Variants of a minibinder against a putative Clostridium phosphodiesterase

Target, the putative phosphodiesterase or one domain of it: MNKKLFLITGDTHGDLNLIRFKKAKELNPDYLIVTGDFGYIFDGGEDEEKALNEMEKFNFNILFVDGNHENFDLLNKYPITEWNGGLVQKIRNNVIRLRRGEIYTIEGKTFFTFGGAKSIDIYNRFKGINYWEEESPTSEEMQYGIENLKKVNNNVDYIITHTCASSTLKEIMKYFFDDDLSTYFEFLKHNYNIKFKTWYFGHLHYDIKINEKEVCLYKNILELK

Starting minibinder, 80 residues: RRRYRFPVPESIDVSSKDFLSFAITLTLMLGINHDGETEELFFYLDFLERAPGFPQSILDAYPEDLRELFRDFVEFARSL

Co-folded model of the target and the binder:
């Protein structure tokens, strides 16, 4: 059996030079996972389309969860299809948005994914231009995640999110703000007793191993355990 | 969109837990980022519109050198 190589990284923020992806290519991966704020589906312009077309030329799959700086009007135009046991949207054949509350089985590994985050820097944001209500999860999306976790006895190999649980924030911040999503992840972690090997997330713009099982990513490219 | 930069004084320990928490707070609440290679904060011009609204109670959680850094940063940004 050929062993598949999964790489994972944080916020790419639409870098048109594709530096993160070119660095990942040097490791000859089968998959690169981006923990949100992908940033290539934002203004819908020619430069973004060119970047996505260049990504399509890589011989590995680029998987991303949504963050809090995505254009959901553009993203919602991509059709939903089944992939590896869950629902996705394929931006290109090898550039795939992983959806909230889904569980995928990829190369024998199970992934629970849940993008999104609440933006609190709204001063830079205008609705329909660089802010969309869909950044925040709905209760239906949260319930869907719980229902899917029940089907796997609350046990997955990996959790991929953009933001993290309340207690995780508490480990690194003197002052923090809970929202519906950080509270939901806290519930999954402590009340629902979800089992996992590693929980990867981004959003904070730092590369930090929070504890033995929770890893915050920004610019680092790590091998998935 | 023009990016502005502001140096972090050498007296500030950017590897400290206090600085990490502070820098993340600035990023999440104001969009002010830390460039570890140049030891600078960087931001966009429209920051001025947000700075007066930053809650003092959040700032009070940090040591005086970080509070002074923020005040100096805001003063610099307003001078632009």
């Amino acid at each position: 059996m050929n062993k598949k190589l999964f790489l994972i990284t944080g916020d790419t923020h639409g870098d048109l030079n594709l530096i993160r992806f070119k660095k990942a290519k040097e490791l000859n991966p089968d998959y690169l996972i981006v923990t949100g704020d992908f940033g290539y589906i934002f203004d819908g312009g020619e430069d973004e389309e060119k970047a996505l077309n260049e990504m399509e030329k890589f011989n590995f799959n680029i998987l991303f969860v949504d963050g809090n700086h995505e254009n959901f009007d553009l993203l919602n135009k991509y059709p939903i299809t089944e992939w590896n046991g869950g629902l996705v949207q394929k931006i290109r054949n090898n550039v795939i948005r992983l959806r909230r509350g889904e569980i995928y089985t990829i190369e024998g590994k199970t992934f629970f994914t849940f993008g999104g985050a609440k933006s609190i820097d709204i001063y830079n944001r205008f609705k329909g231009i660089n802010y969309w209500e869909e950044e925040s999860p709905t209760s239906e999306e949260m319930q869907y995640g719980i229902e899917n976790l029940k089907k796997v006895n609350n046990n997955v190999d990996y959790i991929i999110t953009h933001t993290c649980a309340s207690s995780t924030l508490k480990e690194i911040m003197k002052y923090f703000f809970d929202d519906d999503l950080s509270t939901y992840f806290e519930f999954l972690k402590h009340n629902y007793n979800i089992k996992f090997k590693t929980w990867y997330f981004g959003h904070l713009h730092y590369d930090i191993k929070i504890n033995e099982k929770e890893v915050c990513l920004y610019k680092n490219i790590l091998e998935l355990k | 969109r023009r990016r502005y930069r502001f140096p972090v004084p050498e007296s500030i320990d950017v590897s400290s837990k206090d600085f990490l928490s502070f820098a993340i707070t600035l990023t999440l609440m104001l969009g002010i980022n830390h460039d570890g290679e140049t030891e600078e904060l960087f931001f966009y011009l429209d920051f001025l519109e947000r700075a007066p609204g930053f809650p003092q109670s959040i700032l009070d959680a940090y040591p005086e050198d970080l509070r002074e850094l923020f005040r100096d940063f805001v003063e610099f940004a307003r001078s632009l």

The site is mostly loops, centered on target Met173 to Phe177 and His203 to Ile208. Every residue numbered above 80 here is the target's, and the rest are the binder's. The binder's first helix lays Leu20, Ile24 and Leu28 across a largely hydrophobic surface that includes Met173, Leu204, Tyr206 and Ile208. Its second strand hydrogen-bonds to His205 and Tyr206, while Asp18, Ser21, Ala61 and Tyr62 gather around Lys174.

All structures and outcomes here are a model's predictions, not laboratory measurements. Each variant is built on and compared with the baseline, the best design so far.

K17R+L20Y+S21Y is less likely to bind, by the model, and the start stays the baseline. In the first helix, Leu20 rested on Tyr206 and Ile208, Ser21 hydrogen-bonded to the Lys174 backbone, and Lys17 had no regular partner. The variant cannot be placed reliably, perhaps because the tyrosines crowd a close-fitting helix face.

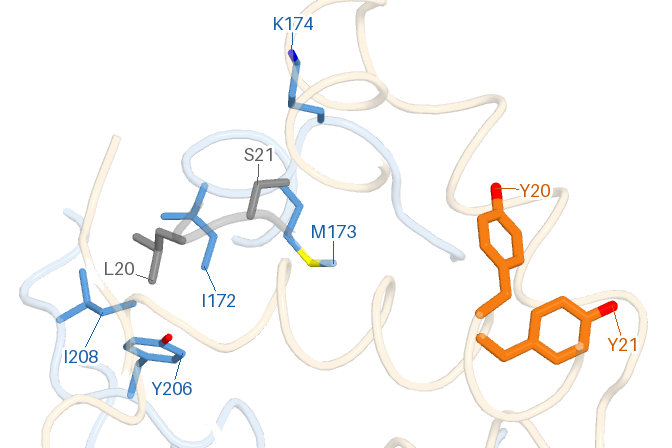
L20Y and S21Y overlaid on the earlier pose near Met173, Lys174, Tyr206 and Ile208, with old side chains gray, new ones orange and target residues blue. Each close-up shows one of several predicted models, with close polar atoms joined by dashes; only those that persist from model to model count as bonds in the text.

M29L+N33D+G36Q is far more likely to bind, by the model, and becomes the baseline. Loop residue Gly36 offered no lasting contact, whereas Gln36 lies against Tyr206 and Asp207 and hydrogen-bonds to the Asp207 backbone. Asp33 keeps the hydrogen bond to His205 and adds packing there. The binder shifts, and His34 settles against Tyr206. Leu29 only grazes Ile120 and Ile122, where methionine leaned on Ile120 and Phe177. The added strand and loop contacts plausibly drive the gain, though no swap is isolated.

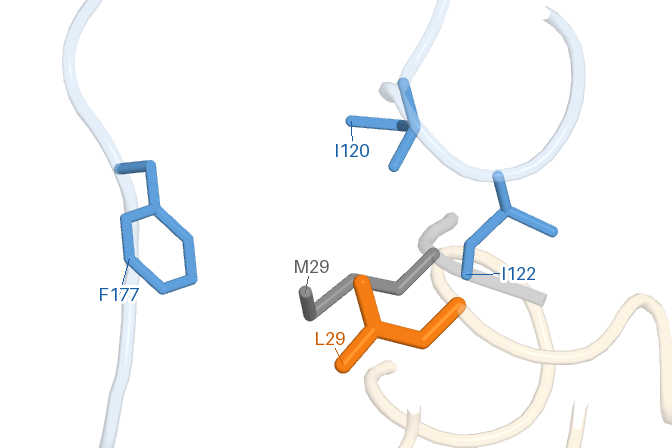
M29L beside target Ile120, Ile122 and Phe177.

With S21Y+D33H+P63Q, predicted binding is far less likely. Ser21 sat against Met173 and Lys174, Asp33 held His205, and loop residue Pro63 just brushed Lys174. No dependable pose emerges. Both variants carrying Tyr21 fare poorly, suggesting a need for a small residue there, but neither tests it alone.

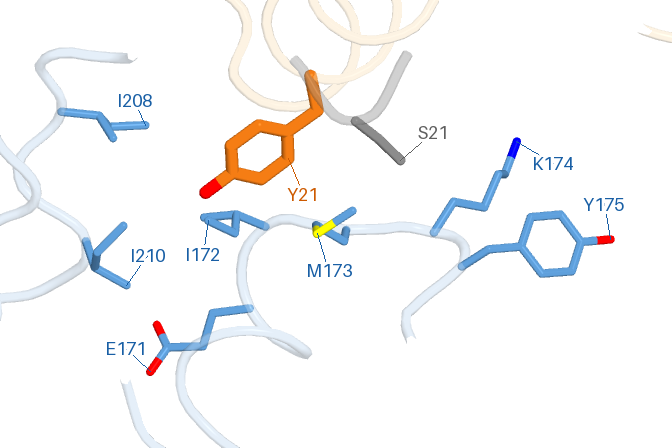
S21Y overlaid on the earlier pose, near target Met173, Lys174 and Tyr175.

The model rates D18F+L20F+L29T far less likely to bind. Phenylalanine cannot replace the salt bridge from Asp18 to Lys174, and a rigid ring may not fit where Leu20 nestled among Ile172, Tyr206 and Ile208. Leu29 had little contact to lose. The variant's placement is uncertain, so these reasons are inferences.

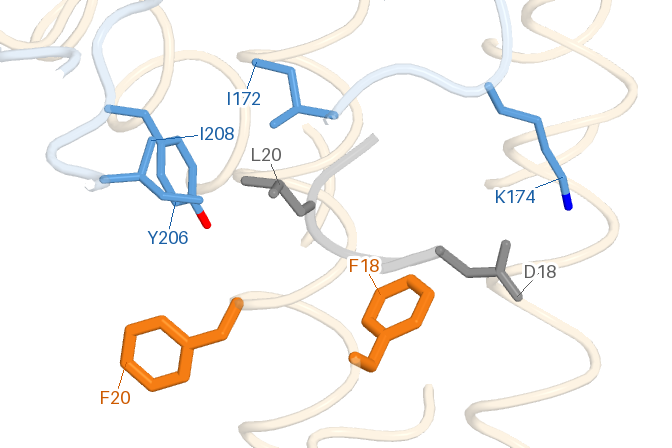
L20F and D18F overlaid on the earlier pose, with target Ile172, Lys174, Tyr206 and Ile208.

H34Y leaves the predicted chance of binding about the same and is not kept. On the second strand, tyrosine retains histidine's packing against Tyr206 but loses its hydrogen bond. Elsewhere Leu29 gains contact with Ile120 and Ala23 leaves Tyr206, so gains and losses may cancel.

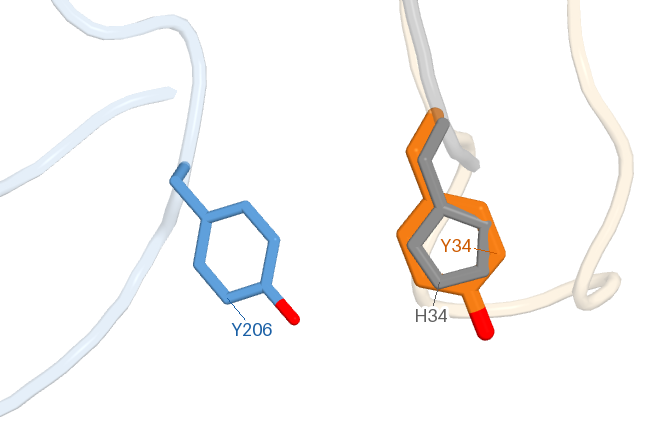
H34Y beside target Tyr206.

L20I+L29M is more likely to bind, by the model, and both swaps carry forward. Ile20 stays on Tyr206 and Ile208 but gives up Ile172. Met29 has no consistent partner, where leucine skimmed Ile120 and Ile122. The contacts do not explain the improvement.

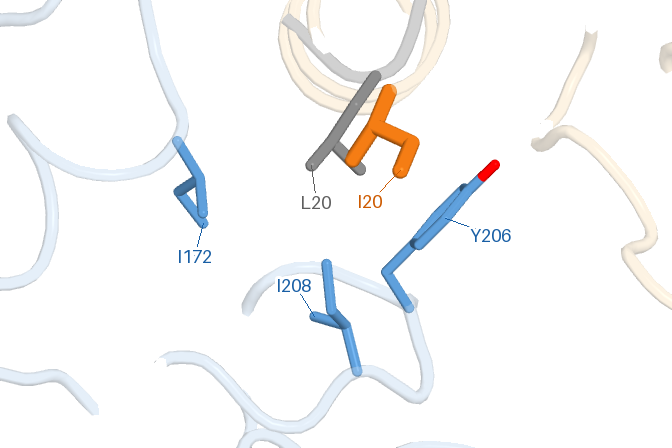
L20I with target Ile172, Tyr206 and Ile208.

For I24L+T27Q+I58F, the model finds binding less likely. In the first helix, Leu24 adds Ile172 to its partners, Gln27 reaches Leu204 as well as His205, and Met29 meets Phe177. In the third helix, however, Phe58 loses the hold that isoleucine had on Tyr175. That loss may outweigh the additions, or the new side chains may simply fit less well.

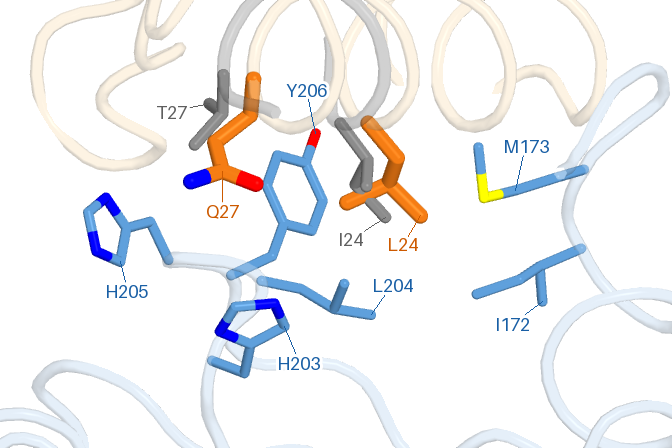
I24L and T27Q with target Ile172, Met173, Leu204, His205 and Tyr206.

H34Y, now on the baseline carrying Ile20 and Met29, makes predicted binding more likely and is kept. Again the ring stays against Tyr206 without the hydrogen bond, and Ala23 loses its contact. This time the Met29 backbone gains a hydrogen bond to Tyr123, which may contribute. The value of this swap appears to depend on the rest of the binder.

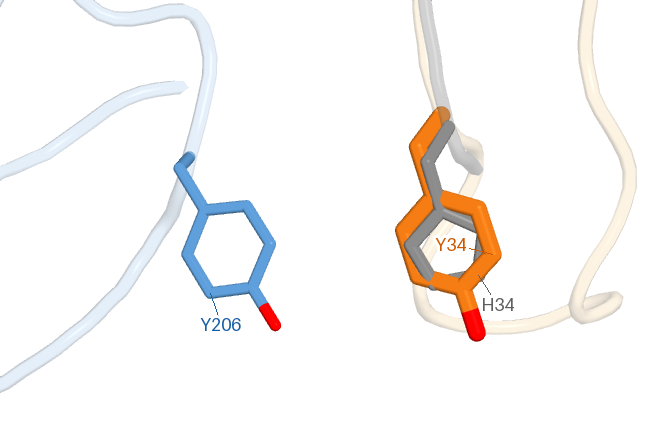
H34Y next to target Tyr206.

Q36G+R50T is far less likely to bind, by the model. Glycine removes the side chain that lay on Tyr206 and Asp207 and bonded to the Asp207 backbone. In the second helix, Thr50 keeps arginine's contact with Asn124 but not with Tyr123, and the Met29 bond to Tyr123 also goes. This fits an anchoring role for Gln36, though R50T may share the cost.

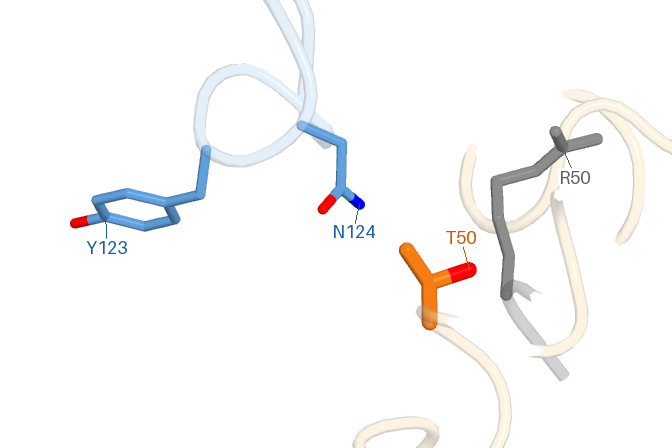
R50T with target Tyr123 and Asn124.

Q36H+Y62W comes out far less likely to bind in the prediction. His36 still meets Tyr206 but misses Asp207, perhaps lacking glutamine's flexible reach. Trp62 loses the loop contact that tyrosine made with Lys174. Tyr34 also comes off Tyr206, and Met29 loses its bond to Tyr123, so the damage extends beyond the swapped residues.

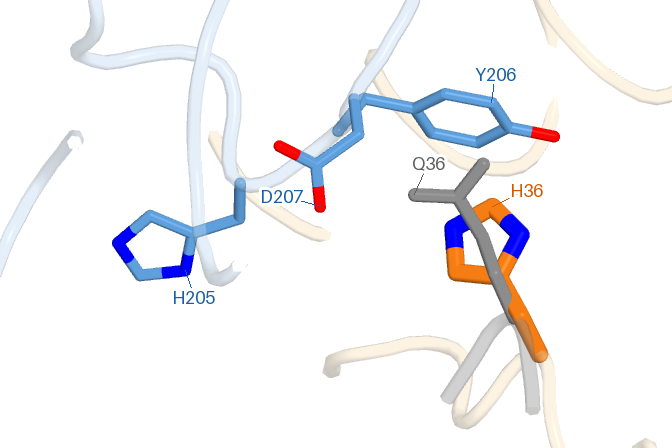
Q36H with target His205, Tyr206 and Asp207.

I20M+R50Y+A61Q lowers the modelled likelihood of binding. Met20 adds Ile172 to its partners, and Gln61 adds Tyr175 while keeping the backbone bond to Lys174. Tyr50, however, leaves Tyr123 and Asn124 and only brushes Phe126. That change, along with the lost links from Met29 to Tyr123 and Tyr34 to Tyr206, may outweigh the gains.

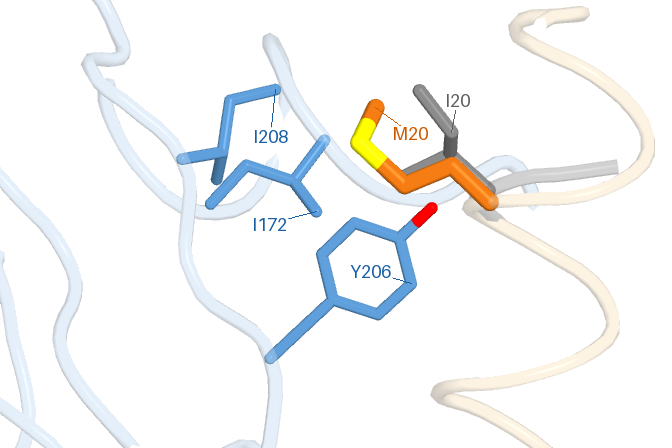
I20M with target Ile172, Tyr206 and Ile208.

I20Y is far less likely to bind, by the model. Isoleucine fitted against Tyr206 and Ile208, and with tyrosine the binder finds no convincing placement. This single swap suggests that the spot has too little room for an aromatic ring, in line with the earlier variants carrying Tyr20 or Phe20.

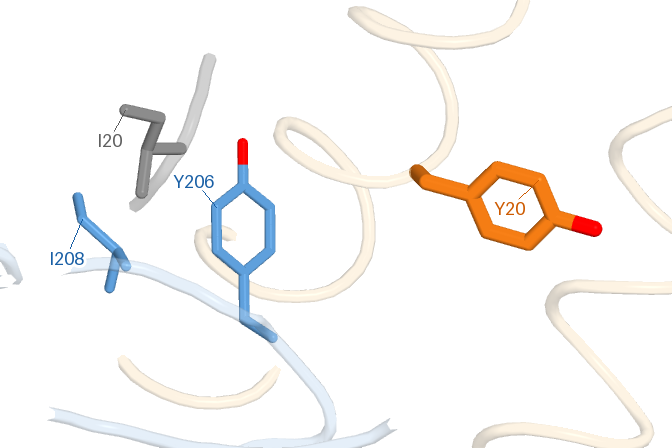
I20Y overlaid on the earlier pose, with target Tyr206 and Ile208.

The model judges F42E+L69F more likely to bind, making it the baseline. Neither old residue had a regular target partner. Glu42, on the third strand, now just reaches Lys219, while Phe69 in the fourth helix still has none. Attraction between opposite charges or better packing within the binder could help, but the contacts settle little, and the Met29 bond to Tyr123 is lost.

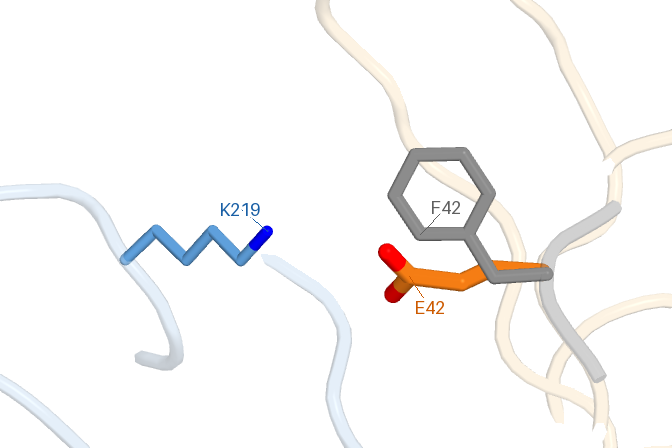
F42E near target Lys219.

With I24V+Y34W, binding is predicted to be less likely. Val24 keeps Met173, Leu204 and Tyr206 and adds Ile172, and Trp34 lies on Tyr206 as tyrosine did. The contacts offer no clear cause for the decline.

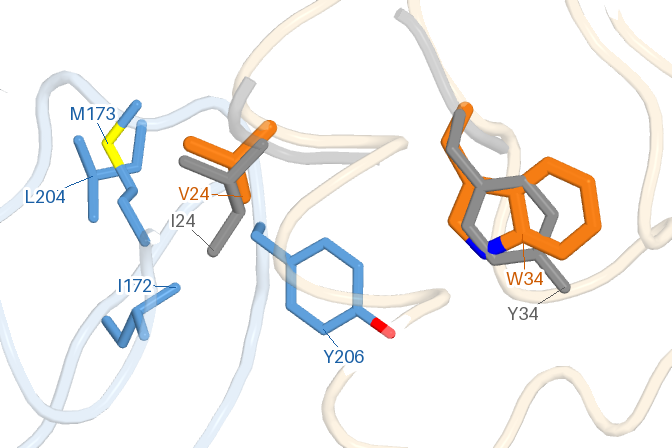
I24V and Y34W with target Ile172, Met173, Leu204 and Tyr206.

M29L+E42R is less likely to bind, by the model. Position 29 trades Phe177 for Ile120. Arg42 and Asp33 both gain hydrogen bonds to Tyr218, but arginine puts a positive charge beside Lys219, where glutamate offered a negative one. Repulsion is a plausible cause, although the leucine may also matter.

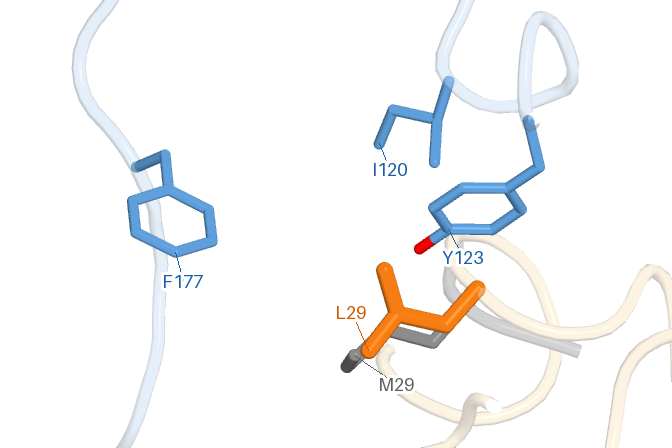
M29L with target Ile120, Tyr123 and Phe177.

R50G+Y62F is about as likely to bind as the baseline, by the model, and is set aside. Arg50 only grazes Asn124 in this baseline, so glycine removes little contact. Phe62 rests on Lys174 as tyrosine did, suggesting that the ring serves without its hydroxyl.

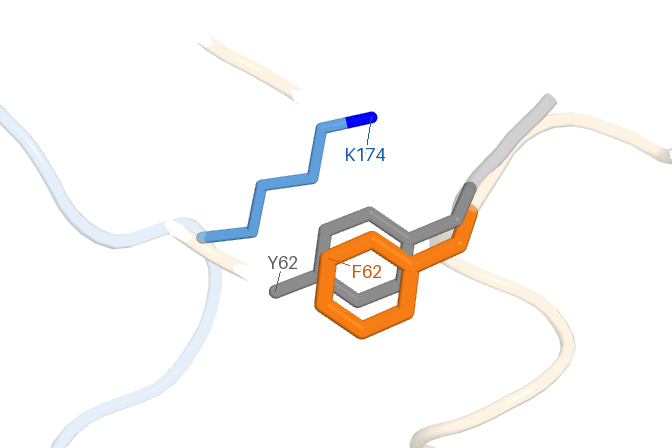
Y62F beside target Lys174.

E40T+A61Q leaves the modelled likelihood of binding essentially unchanged, and the baseline stands. Position 40, on the third strand, has no consistent target partner with either residue. Gln61, in the third helix, moves its packing from Lys174 to Tyr175 but keeps the hydrogen bond to Lys174, presumably because that bond uses the binder's backbone.

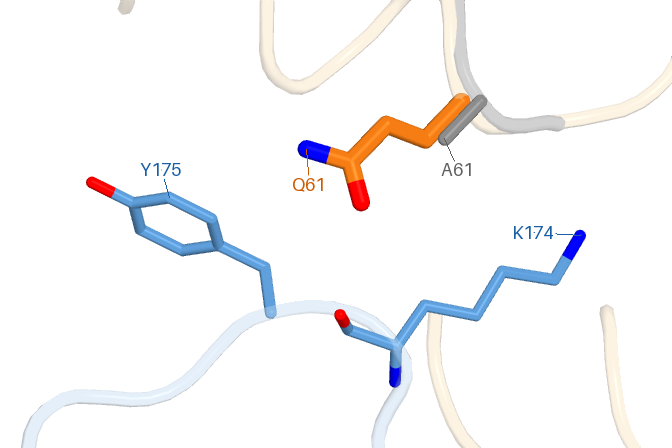
A61Q with target Lys174 and Tyr175.

The best design overall is the F42E+L69F variant, which differs from the start by L20I+N33D+H34Y+G36Q+F42E+L69F. By the model it is far more likely to bind than the start, and its interface is predicted with confidence.

Final sequence: RRRYRFPVPESIDVSSKDFISFAITLTLMLGIDYDQETEELEFYLDFLERAPGFPQSILDAYPEDLREFFRDFVEFARSL

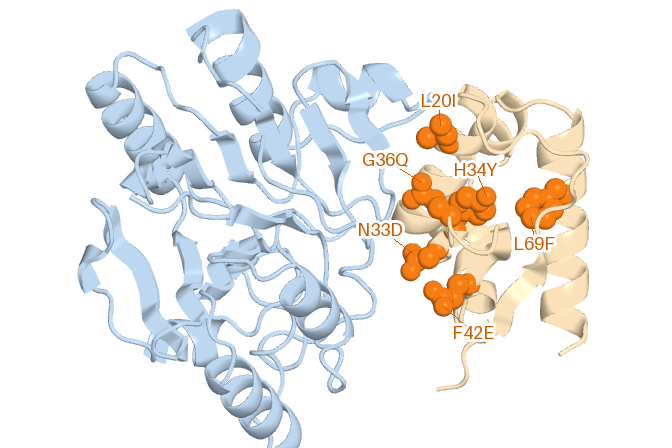
The whole final complex, with the target pale blue, the binder pale orange and the side chains that differ from the start as orange spheres.

The predictions favor an aliphatic helix face, with Ile20, Ile24 and Leu28 covering target Met173, Leu204, Tyr206 and Ile208. Beside it they favor Thr27 and Asp33 on His205, Tyr34 on Tyr206, and a glutamine at 36 that reaches the Asp207 backbone. Around Lys174, the preferred designs keep acidic Asp18, small Ser21, a backbone hydrogen bond from position 61 and tyrosine or phenylalanine at 62, with Ile58 on neighboring Tyr175. Positions 40, 50 and 61 tolerate the swaps tried on the best design.

The clearest thing to avoid is an aromatic ring at position 20. On the less direct evidence of combined swaps, the predictions also disfavor bulk at 21, loss of Asp18 or Gln36, phenylalanine at 58, tryptophan at 62, and a positive charge at 42 beside target Lys219.